Substitutions in a minibinder against a Bacteroidota RES domain-containing protein

The target, a RES domain-containing protein from Bacteroidota: MLVYRIVKLKTRTTDLSGMGAFLSGGRWNNEGTYALYTSENPSLALLEILVHTDLTELPPRMFIITVEIDEKAKMLEIKDDELPKNWRIPENMILKEKGDQIFRENKFLGIKCRSAVMPAEYNYILNPHYPDFHKHVKVVKVEALEVDDRLMK

The starting binder, 63 residues long: MPTVEEVKAFLRANPDPRASPRHFDFLLEQGFTPAEVLLFAKAYLRGGPRAEVRAVKEVLRRR

Structure prediction before any mutation:
């Protein structure tokens, strides 16, 4: 199956390490846990980056990474009834602790979960420490994205 | 100068259930030296993942 990630620098287009989430944390991980955040659609990947980026710092060109996930790899789907009521708030510690635990147990390639920004769609948060990760997760396409000026207003 | 084997021996002697077996091997794969990875492992044991993150940030800042 295909998932999408947007990076701001061309040098990051082959980086599947999850170092950014390790350094800064994410919705599903605390600092110190590696996690690679991807989205089911390129438009969702863009939306996710826009909500976390100061518009004055948004580069005029970014890069869409198409990532292929091996269908044999096990994904853990987080069901709606497993989400706390306030799961969409920024910095939800319950989600961060849950993601850290899932990745530490290392039984799944990643987590399938609803986007807090667009709940009708899914994000896939991948564990780079999963056994044979590079056999299951590959960059299959890189495309330049010229950012529409109307997004920067 | 620590070697990769010395780093791995240190990690085997100082296990922590919060770190996956790949955690520090992964740092070697990212291009950190064995000396740097040993520094990160010691920071992790003293102050947990946040102390490790601070150590990694400091090394990256100097590059």
């Amino acid at each position: 199956m295909l998932v999408y990630r947007i990076v701001k620098l061309k040098t990051r287009t082959t980086d599947l390490s999850g170092m950014g989430a390790f350094l800064s944390g994410g919705r599903w991980n605390n600092e110190g846990t590696y996690a690679l955040y991807t989205s089911e659609n390129p438009s969702l990947a863009l939306l996710e980056i826009l909500v976390h980026t100061d518009l004055t710092e948004l580069p005029p060109r970014m890069f869409i990474i198409t990532v292929e996930i091996d269908e044999k790899a096990k994904m853990l789907e987080i069901k709606d009834d497993e989400l706390p009521k306030n799961w969409r708030i920024p910095e939800n510690m319950i989600l961060k602790e849950k993601g850290d635990q899932i990745f530490r147990e290392n039984k799944f390639l990643g987590i399938k979960c609803r986007s807090a920004v667009m709940p009708a769609e899914y994000n896939y948060i991948l564990n780079p420490h999963y056994p044979d990760f590079h056999k299951h997760v590959k960059v299959v396409k890189v495309e330049a994205l010229e950012v529409d000026d109307r997004l920067m207003k | 100068m620590p070697t990769v084997e010395e780093v791995k021996a240190f990690l085997r002697a100082n296990p922590d259930p919060r770190a996956s077996p790949r955690h520090f091997d992964f740092l070697l794969e990212q291009g950190f030296t064995p000396a740097e990875v040993l520094l990160f492992a010691k920071a992790y044991l003293r102050g947990g993942p946040r102390a490790e993150v601070r150590a990694v940030k400091e090394v990256l800042r100097r590059r």

The binder starts out across two neighbouring patches. On its helix 2, H23 rests against target H129, and F26 against target S17, Y34, P128 and H129. On its helix 4, E52, V53, V56 and K57 gather around the hydrophobic target pair F22 and L23, while binder loop residue F32 covers target M19.

All structures and binding effects here are computed, and none is measured in a laboratory. Each variant is built on, and compared with, the best design so far, called the current lead.

Q: How is binding affected by R22->V with V53->F?

A: Very negatively, the prediction says. Binder R22 only grazes target H129, while binder V53 sits against target F22, L23 and E31. The variant has no reliable placement on the target. The larger ring may be awkward there, but neither substitution is tested alone.

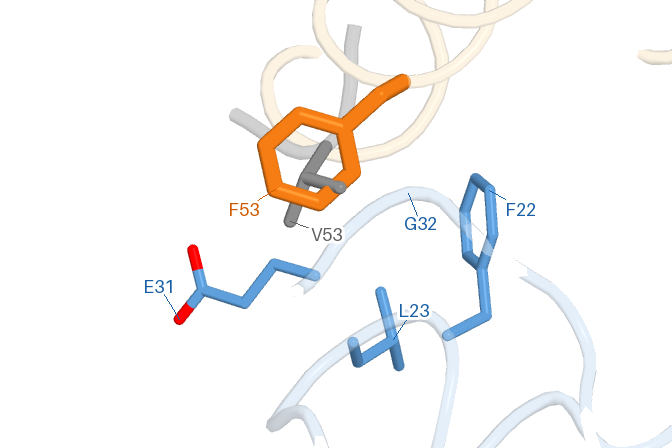
V53->F, with the old side chain in gray, the new one in orange, and target F22, L23, E31 and G32 in blue. Each close-up shows one of several predicted models, with close polar atoms joined by dashes; only those that persist from model to model count as bonds in the text.

Q: Would you keep or drop the variant with H23->F and F26->M?

A: Keep it; predicted binding improves greatly. The binder shifts, and its residue 23 goes from touching only target H129 to lying against S17, Y34, P128 and H129, the patch that binder F26 held. The flexible M26 settles on target L16 and P128. Binder R18 gains a backbone hydrogen bond to target H129, and binder R22 and Q30 reach target H134 and D15 respectively. The patch seems to suit a phenyl ring delivered from position 23, though the substitutions share the credit. Both enter the current lead.

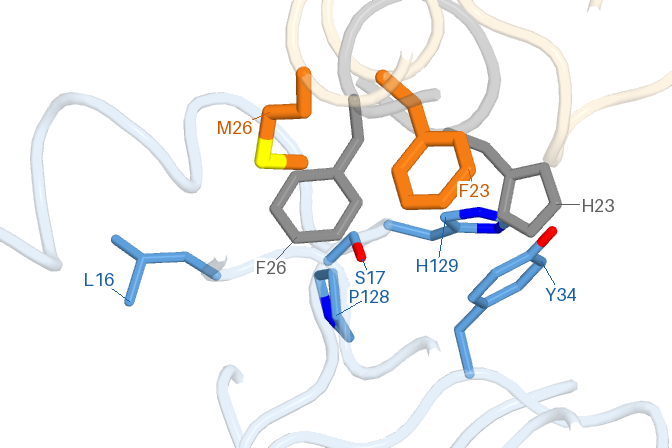
H23->F and F26->M near target L16, S17, Y34, P128 and H129, with the old binder laid onto the new pose.

Q: Is R18->H with V53->R likely to strengthen binding?

A: No, it is predicted to weaken it severely. Binder R18 has the backbone hydrogen bond to target H129, and binder V53 contacts target F22 and E31; afterwards no dependable pose emerges. Arginine could in principle pair with target E31, but it may be a poor substitute for valine against the aromatic ring.

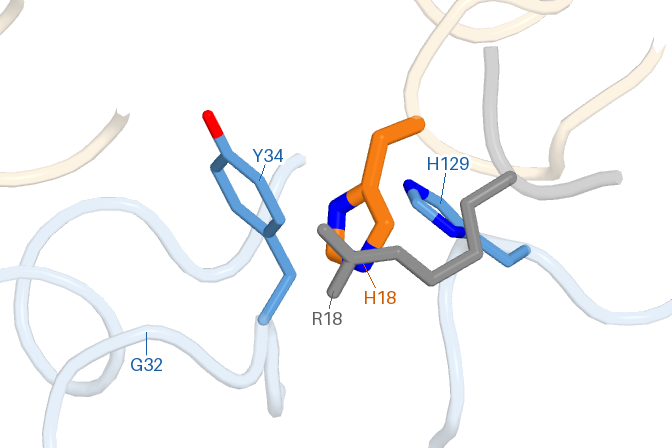
R18->H, overlaid on the earlier pose, near target G32, Y34 and H129.

Q: How do R18->Y and F23->T change affinity for the target?

A: They lower predicted affinity sharply. Binder Y18 hydrogen-bonds to target T33 and lies against Y34 and H129. Binder T23 hydrogen-bonds to target H129 but gives up the ring's contacts with target S17 and P128. Elsewhere, packing on target D15, L16 and M19 disappears. The new hydrogen bonds apparently cannot repay the lost packing.

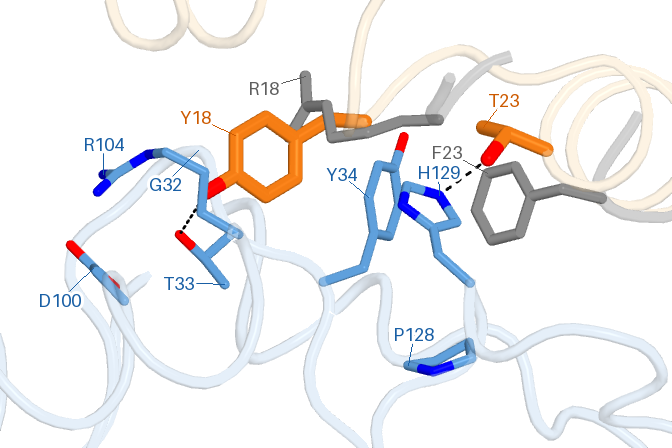
R18->Y and F23->T near target T33, Y34, P128 and H129.

Q: Would you estimate that R22->A with V37->T improves, impairs or maintains binding?

A: It improves modelled binding. Shortening binder R22 removes its contact with target H134, and binder residue 37, on helix 3, has no lasting target contact in either form. Binder M26 gains target S17, while binder R18 loses its backbone hydrogen bond. Alanine may steady helix 2, but the contacts do not explain the gain. Both substitutions are carried forward.

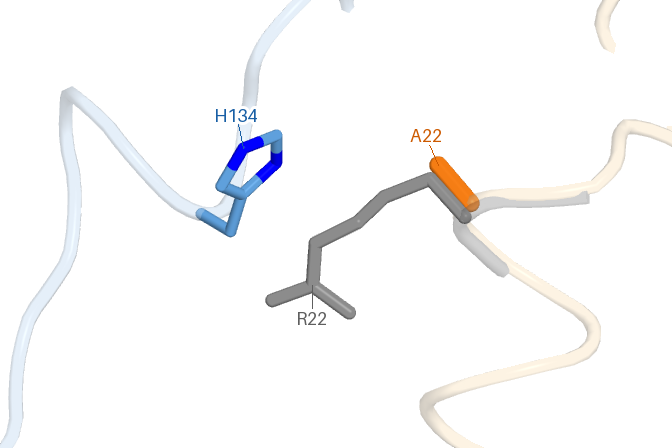
R22->A beside target H134.

Q: In which direction do R18->E and E52->L push binding?

A: Steeply downward in the prediction. In the current lead, binder R18 leans on target H129, and binder E52 lies against target F22 and Y34, hydrogen-bonding to the tyrosine. The variant cannot be placed with confidence. Leucine cannot make that bond, a plausible cost, although the charge reversal at binder position 18 may also matter.

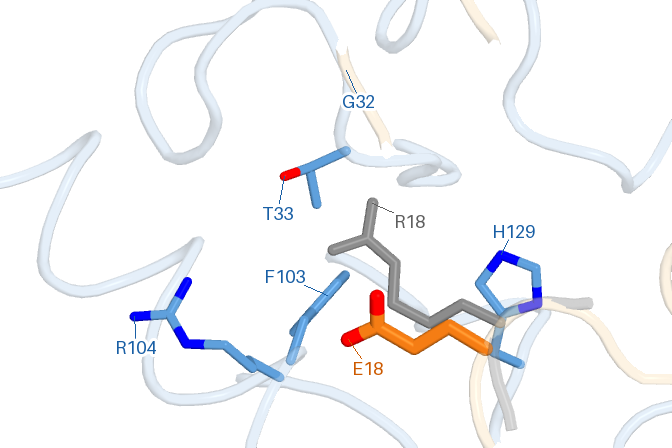
R18->E, overlaid on the earlier pose, near target F103, R104 and H129.

Q: How is binding affected by F23->Y with E52->I?

A: Negatively, by a large computed margin. Binder F23 fills the patch around target Y34 and P128, and binder E52 bonds to that same tyrosine. The variant finds no convincing pose. It adds a hydroxyl where space may be tight and removes a hydrogen-bonding carboxylate, and either could be responsible.

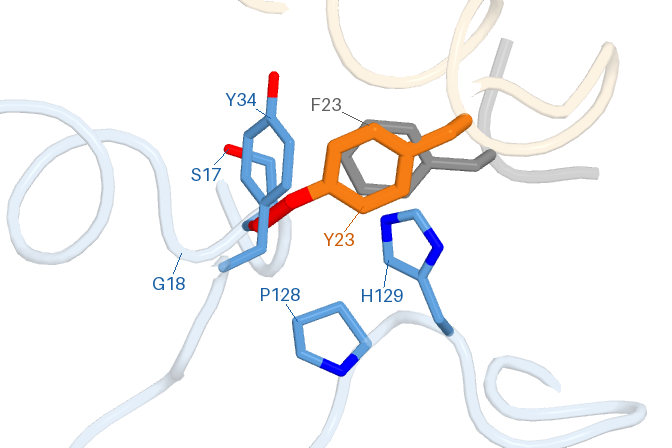
F23->Y among target S17, G18, Y34, P128 and H129.

Q: Would you keep or drop the variant with Q30->N and V56->W?

A: Drop it; predicted binding suffers badly. Binder Q30 hydrogen-bonds to the backbone of target T14 and touches D15, while binder V56 nestles among target M19, F22 and L23. The new arrangement is uncertain. Asparagine may be too short to reach the backbone, and tryptophan too large for the valine's niche.

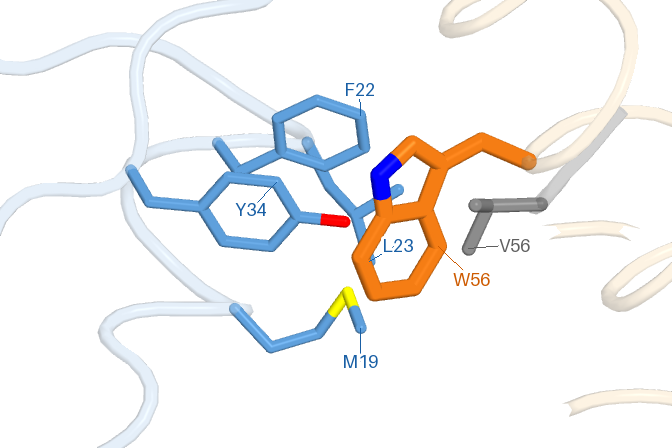
V56->W, overlaid on the earlier pose, near target M19, F22, L23 and Y34.

Q: Is R18->Y with V53->A likely to strengthen binding?

A: No, it is expected to weaken it. Binder Y18 keeps the contact with target H129, adds R104, and hydrogen-bonds to the backbone of target F103 and R104. Binder A53 still touches target F22 and E31, but binder M26 loses target L16. Alanine presumably buries less surface than valine, which may outweigh the tyrosine's new bonds.

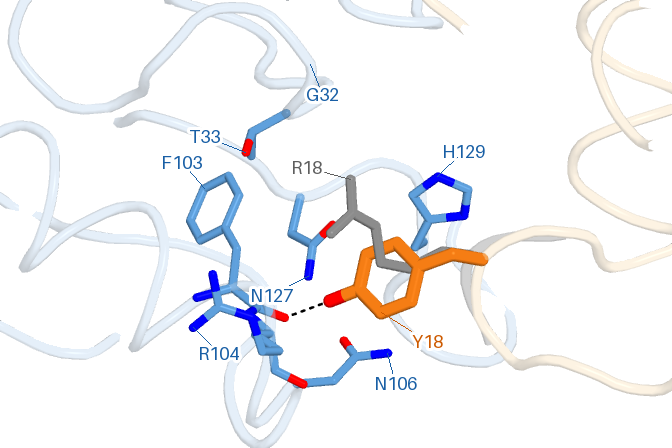
R18->Y near target F103, R104 and H129.

Q: How do R18->L and R50->K change affinity for the target?

A: They raise computed affinity. Where binder R18 touches only target H129, leucine lies against both R104 and H129, and binder M26 picks up contact with target P128. Leucine may help by offering a nonpolar surface while removing a positive charge near the target's arginine. Binder residue 50 makes no steady contact before or after, though its contribution cannot be excluded. Both substitutions join the current lead.

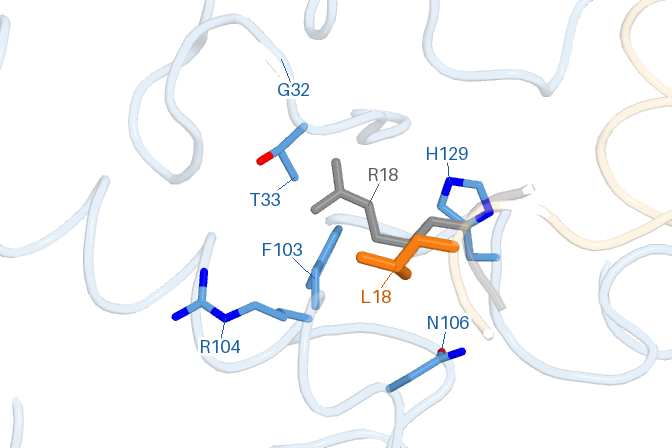
R18->L near target F103, R104, N106 and H129.

Q: Would you estimate that F32->Y with E52->I improves, impairs or maintains binding?

A: It greatly impairs predicted binding. Binder F32 covers target M19, and binder E52 engages target F22 and Y34; the variant yields no trustworthy complex. Isoleucine again removes the hydrogen-bond partner of target Y34, and a more polar ring beside the methionine may add to the cost.

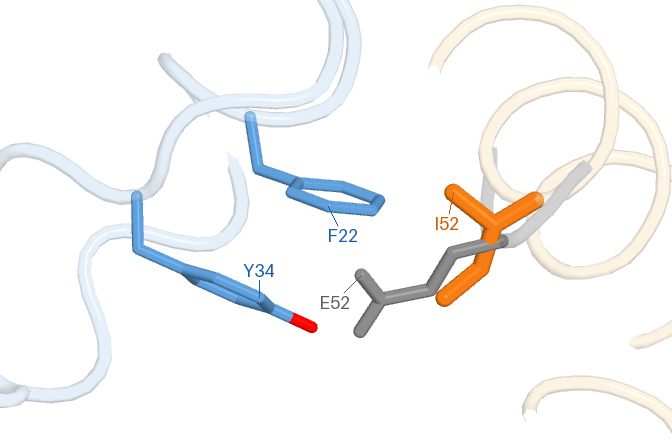
E52->I beside target F22 and Y34.

Q: In which direction do L18->I and V56->E push binding?

A: Far downward, as modelled. Binder L18 rests on target R104 and H129, and binder V56 on target M19, F22 and L23, but the variant has no settled position. Burying a charge among those hydrophobic side chains is the likelier problem, although isoleucine's branching could also disturb the binder's loop.

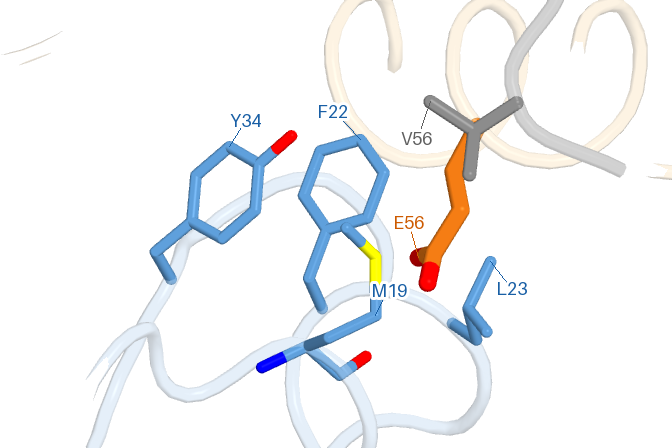
V56->E, overlaid on the earlier pose, near target M19, F22, L23 and Y34.

Q: How is binding affected by Q30->K with E52->I?

A: The predicted effect is strongly negative. Both original binder residues make hydrogen bonds, Q30 to the backbone of target T14 and E52 to target Y34. Lysine might seem a natural partner for target D15, but no reliable pose supports that pairing. Disturbing both polar anchors probably costs too much.

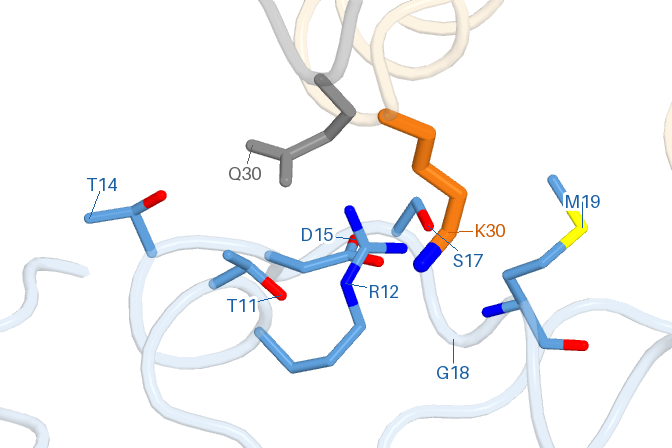
Q30->K, overlaid on the earlier pose, near target T14, D15 and S17.

Q: Would you keep or drop the variant with F23->S and V53->L?

A: Drop it; modelled binding suffers heavily. Binder S23 hydrogen-bonds to target H129 but loses all the ring's packing. Binder L53 keeps target F22 and E31 and extends to target L23 and G32. Meanwhile binder V56 and K57 lose target L23, and binder Q30 loses its bond to target T14. A wider reach on helix 4 does not appear to compensate for the vacated patch.

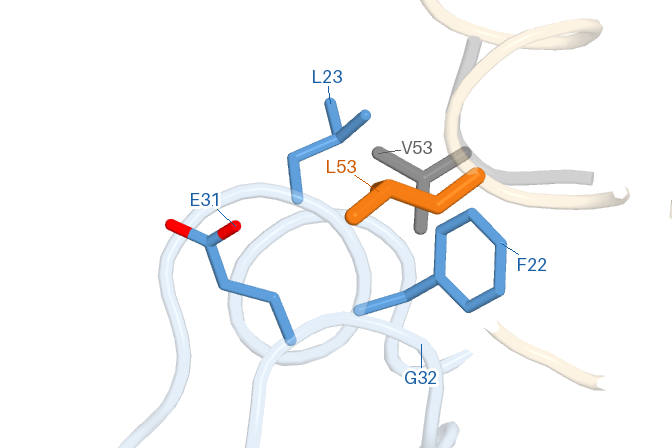
V53->L against target F22, L23, E31 and G32.

Q: Is F23->L with E29->L likely to strengthen binding?

A: No, much weaker binding is predicted. Leucine at binder position 23 retains target Y34 and H129 but misses S17 and P128. Binder residue 29 goes from brushing target H134 to no lasting contact. Binder L18 and S20 gain hydrogen bonds to target H129 without rescuing the result. This suggests that position 23 needs the ring's breadth as well as its hydrophobicity.

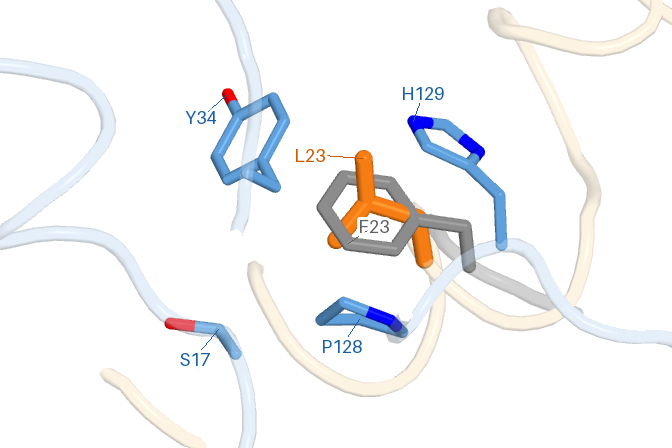
F23->L among target S17, Y34, P128 and H129.

Q: How do E52->W and V53->E change affinity for the target?

A: They are expected to lower it drastically. Binder E52 and V53 both lie against target F22, and with both replaced the pose is unresolved. Tryptophan puts bulk where a carboxylate bonds to target Y34, and the new glutamate may be repelled by target E31.

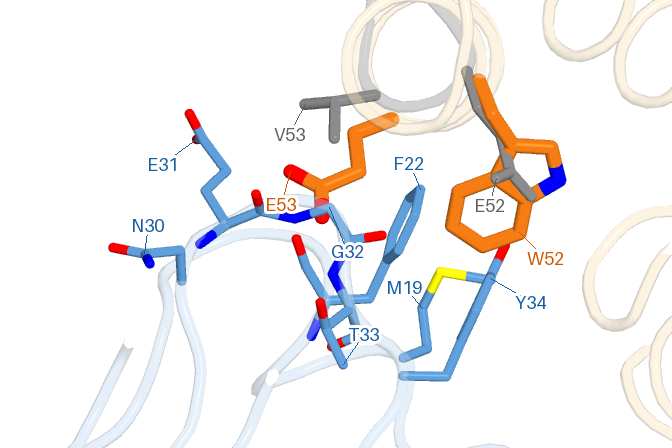
E52->W and V53->E, overlaid on the earlier pose, near target F22, E31 and Y34.

Q: Would you estimate that L27->V with V56->A improves, impairs or maintains binding?

A: It severely impairs computed binding. Binder L27 only skims target S17 and M19, whereas binder V56 is seated among target M19, F22 and L23. No credible placement remains. Alanine probably underfills that niche, and valine, a poorer helix former than leucine, may unsettle helix 2.

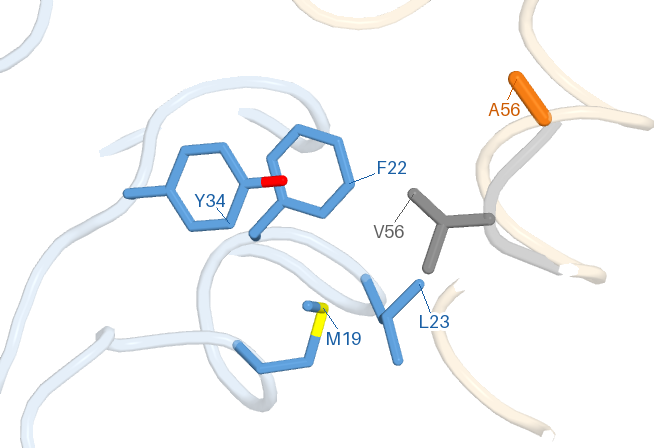
V56->A, overlaid on the earlier pose, near target M19, F22, L23 and Y34.

Q: In which direction do F23->S and V53->F push binding?

A: Sharply downward, by prediction. Of the ring's former partners, binder S23 keeps only target H129. Binder F53 adds target L23 and G32 to the valine's contacts, so a ring can be accommodated here. However, binder Q30 trades its bond to target T14 for one to D15, and binder P49 loses target G32. The missing ring at binder position 23 is again a likely cause.

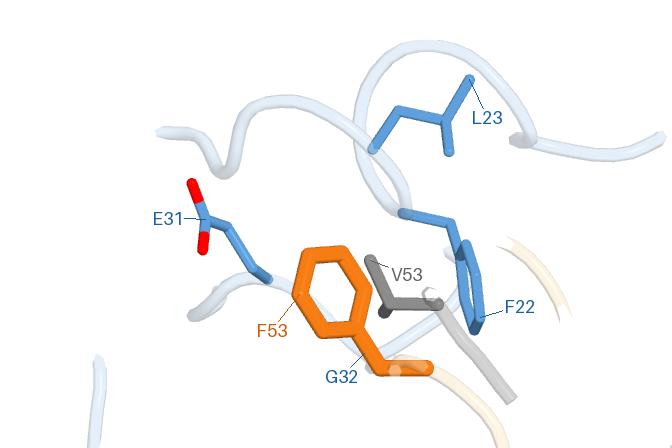
V53->F against target F22, L23, E31 and G32.

Q: Which design comes out best overall?

A: The one carrying R18->L, R22->A, H23->F, F26->M, V37->T and R50->K. It is predicted to bind far better than the starting binder, and its interface is modelled with confidence.

Its sequence: MPTVEEVKAFLRANPDPLASPAFFDMLLEQGFTPAETLLFAKAYLRGGPKAEVRAVKEVLRRR

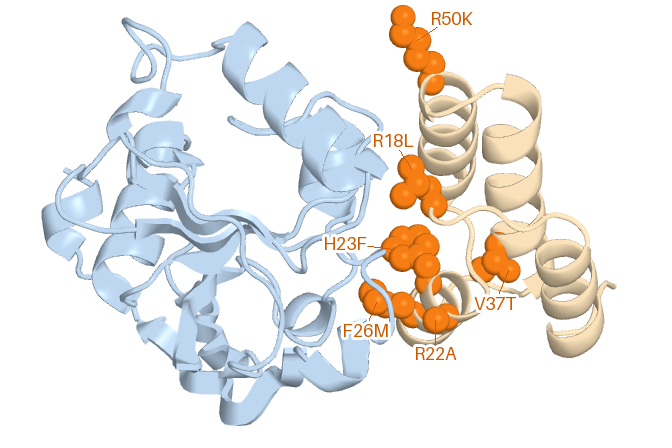
The final complex, with the target pale blue, the binder pale orange, and side chains that differ from the start as orange spheres.

Q: What does this target want from a binder?

A: Substitutions come in pairs throughout, so preferences at single positions are inferences. Around helix 2, the predictions favor phenylalanine at binder position 23, spanning target S17, Y34, P128 and H129. Beside it they favor a flexible methionine at 26, which ends up against target S17, P128, F133 and H134. Binder L18 supplies nonpolar contact with target R104 and H129, and binder Q30 reaches the backbone of target T14.

At the other patch, they favor keeping binder F32 on target M19, compact valines at binder positions 53 and 56 around target F22, and binder E52 as the hydrogen-bond partner of target Y34. At the edge, binder P49 touches target G32, and binder K57 lies on target L23 and forms a salt bridge with target E31.

The predictions disfavor binders with a smaller or more polar residue at 23, a hydrophobic replacement at 52, or a change of size or charge at 53 or 56. They also favor preserving the existing packing over trading it for extra hydrogen bonds.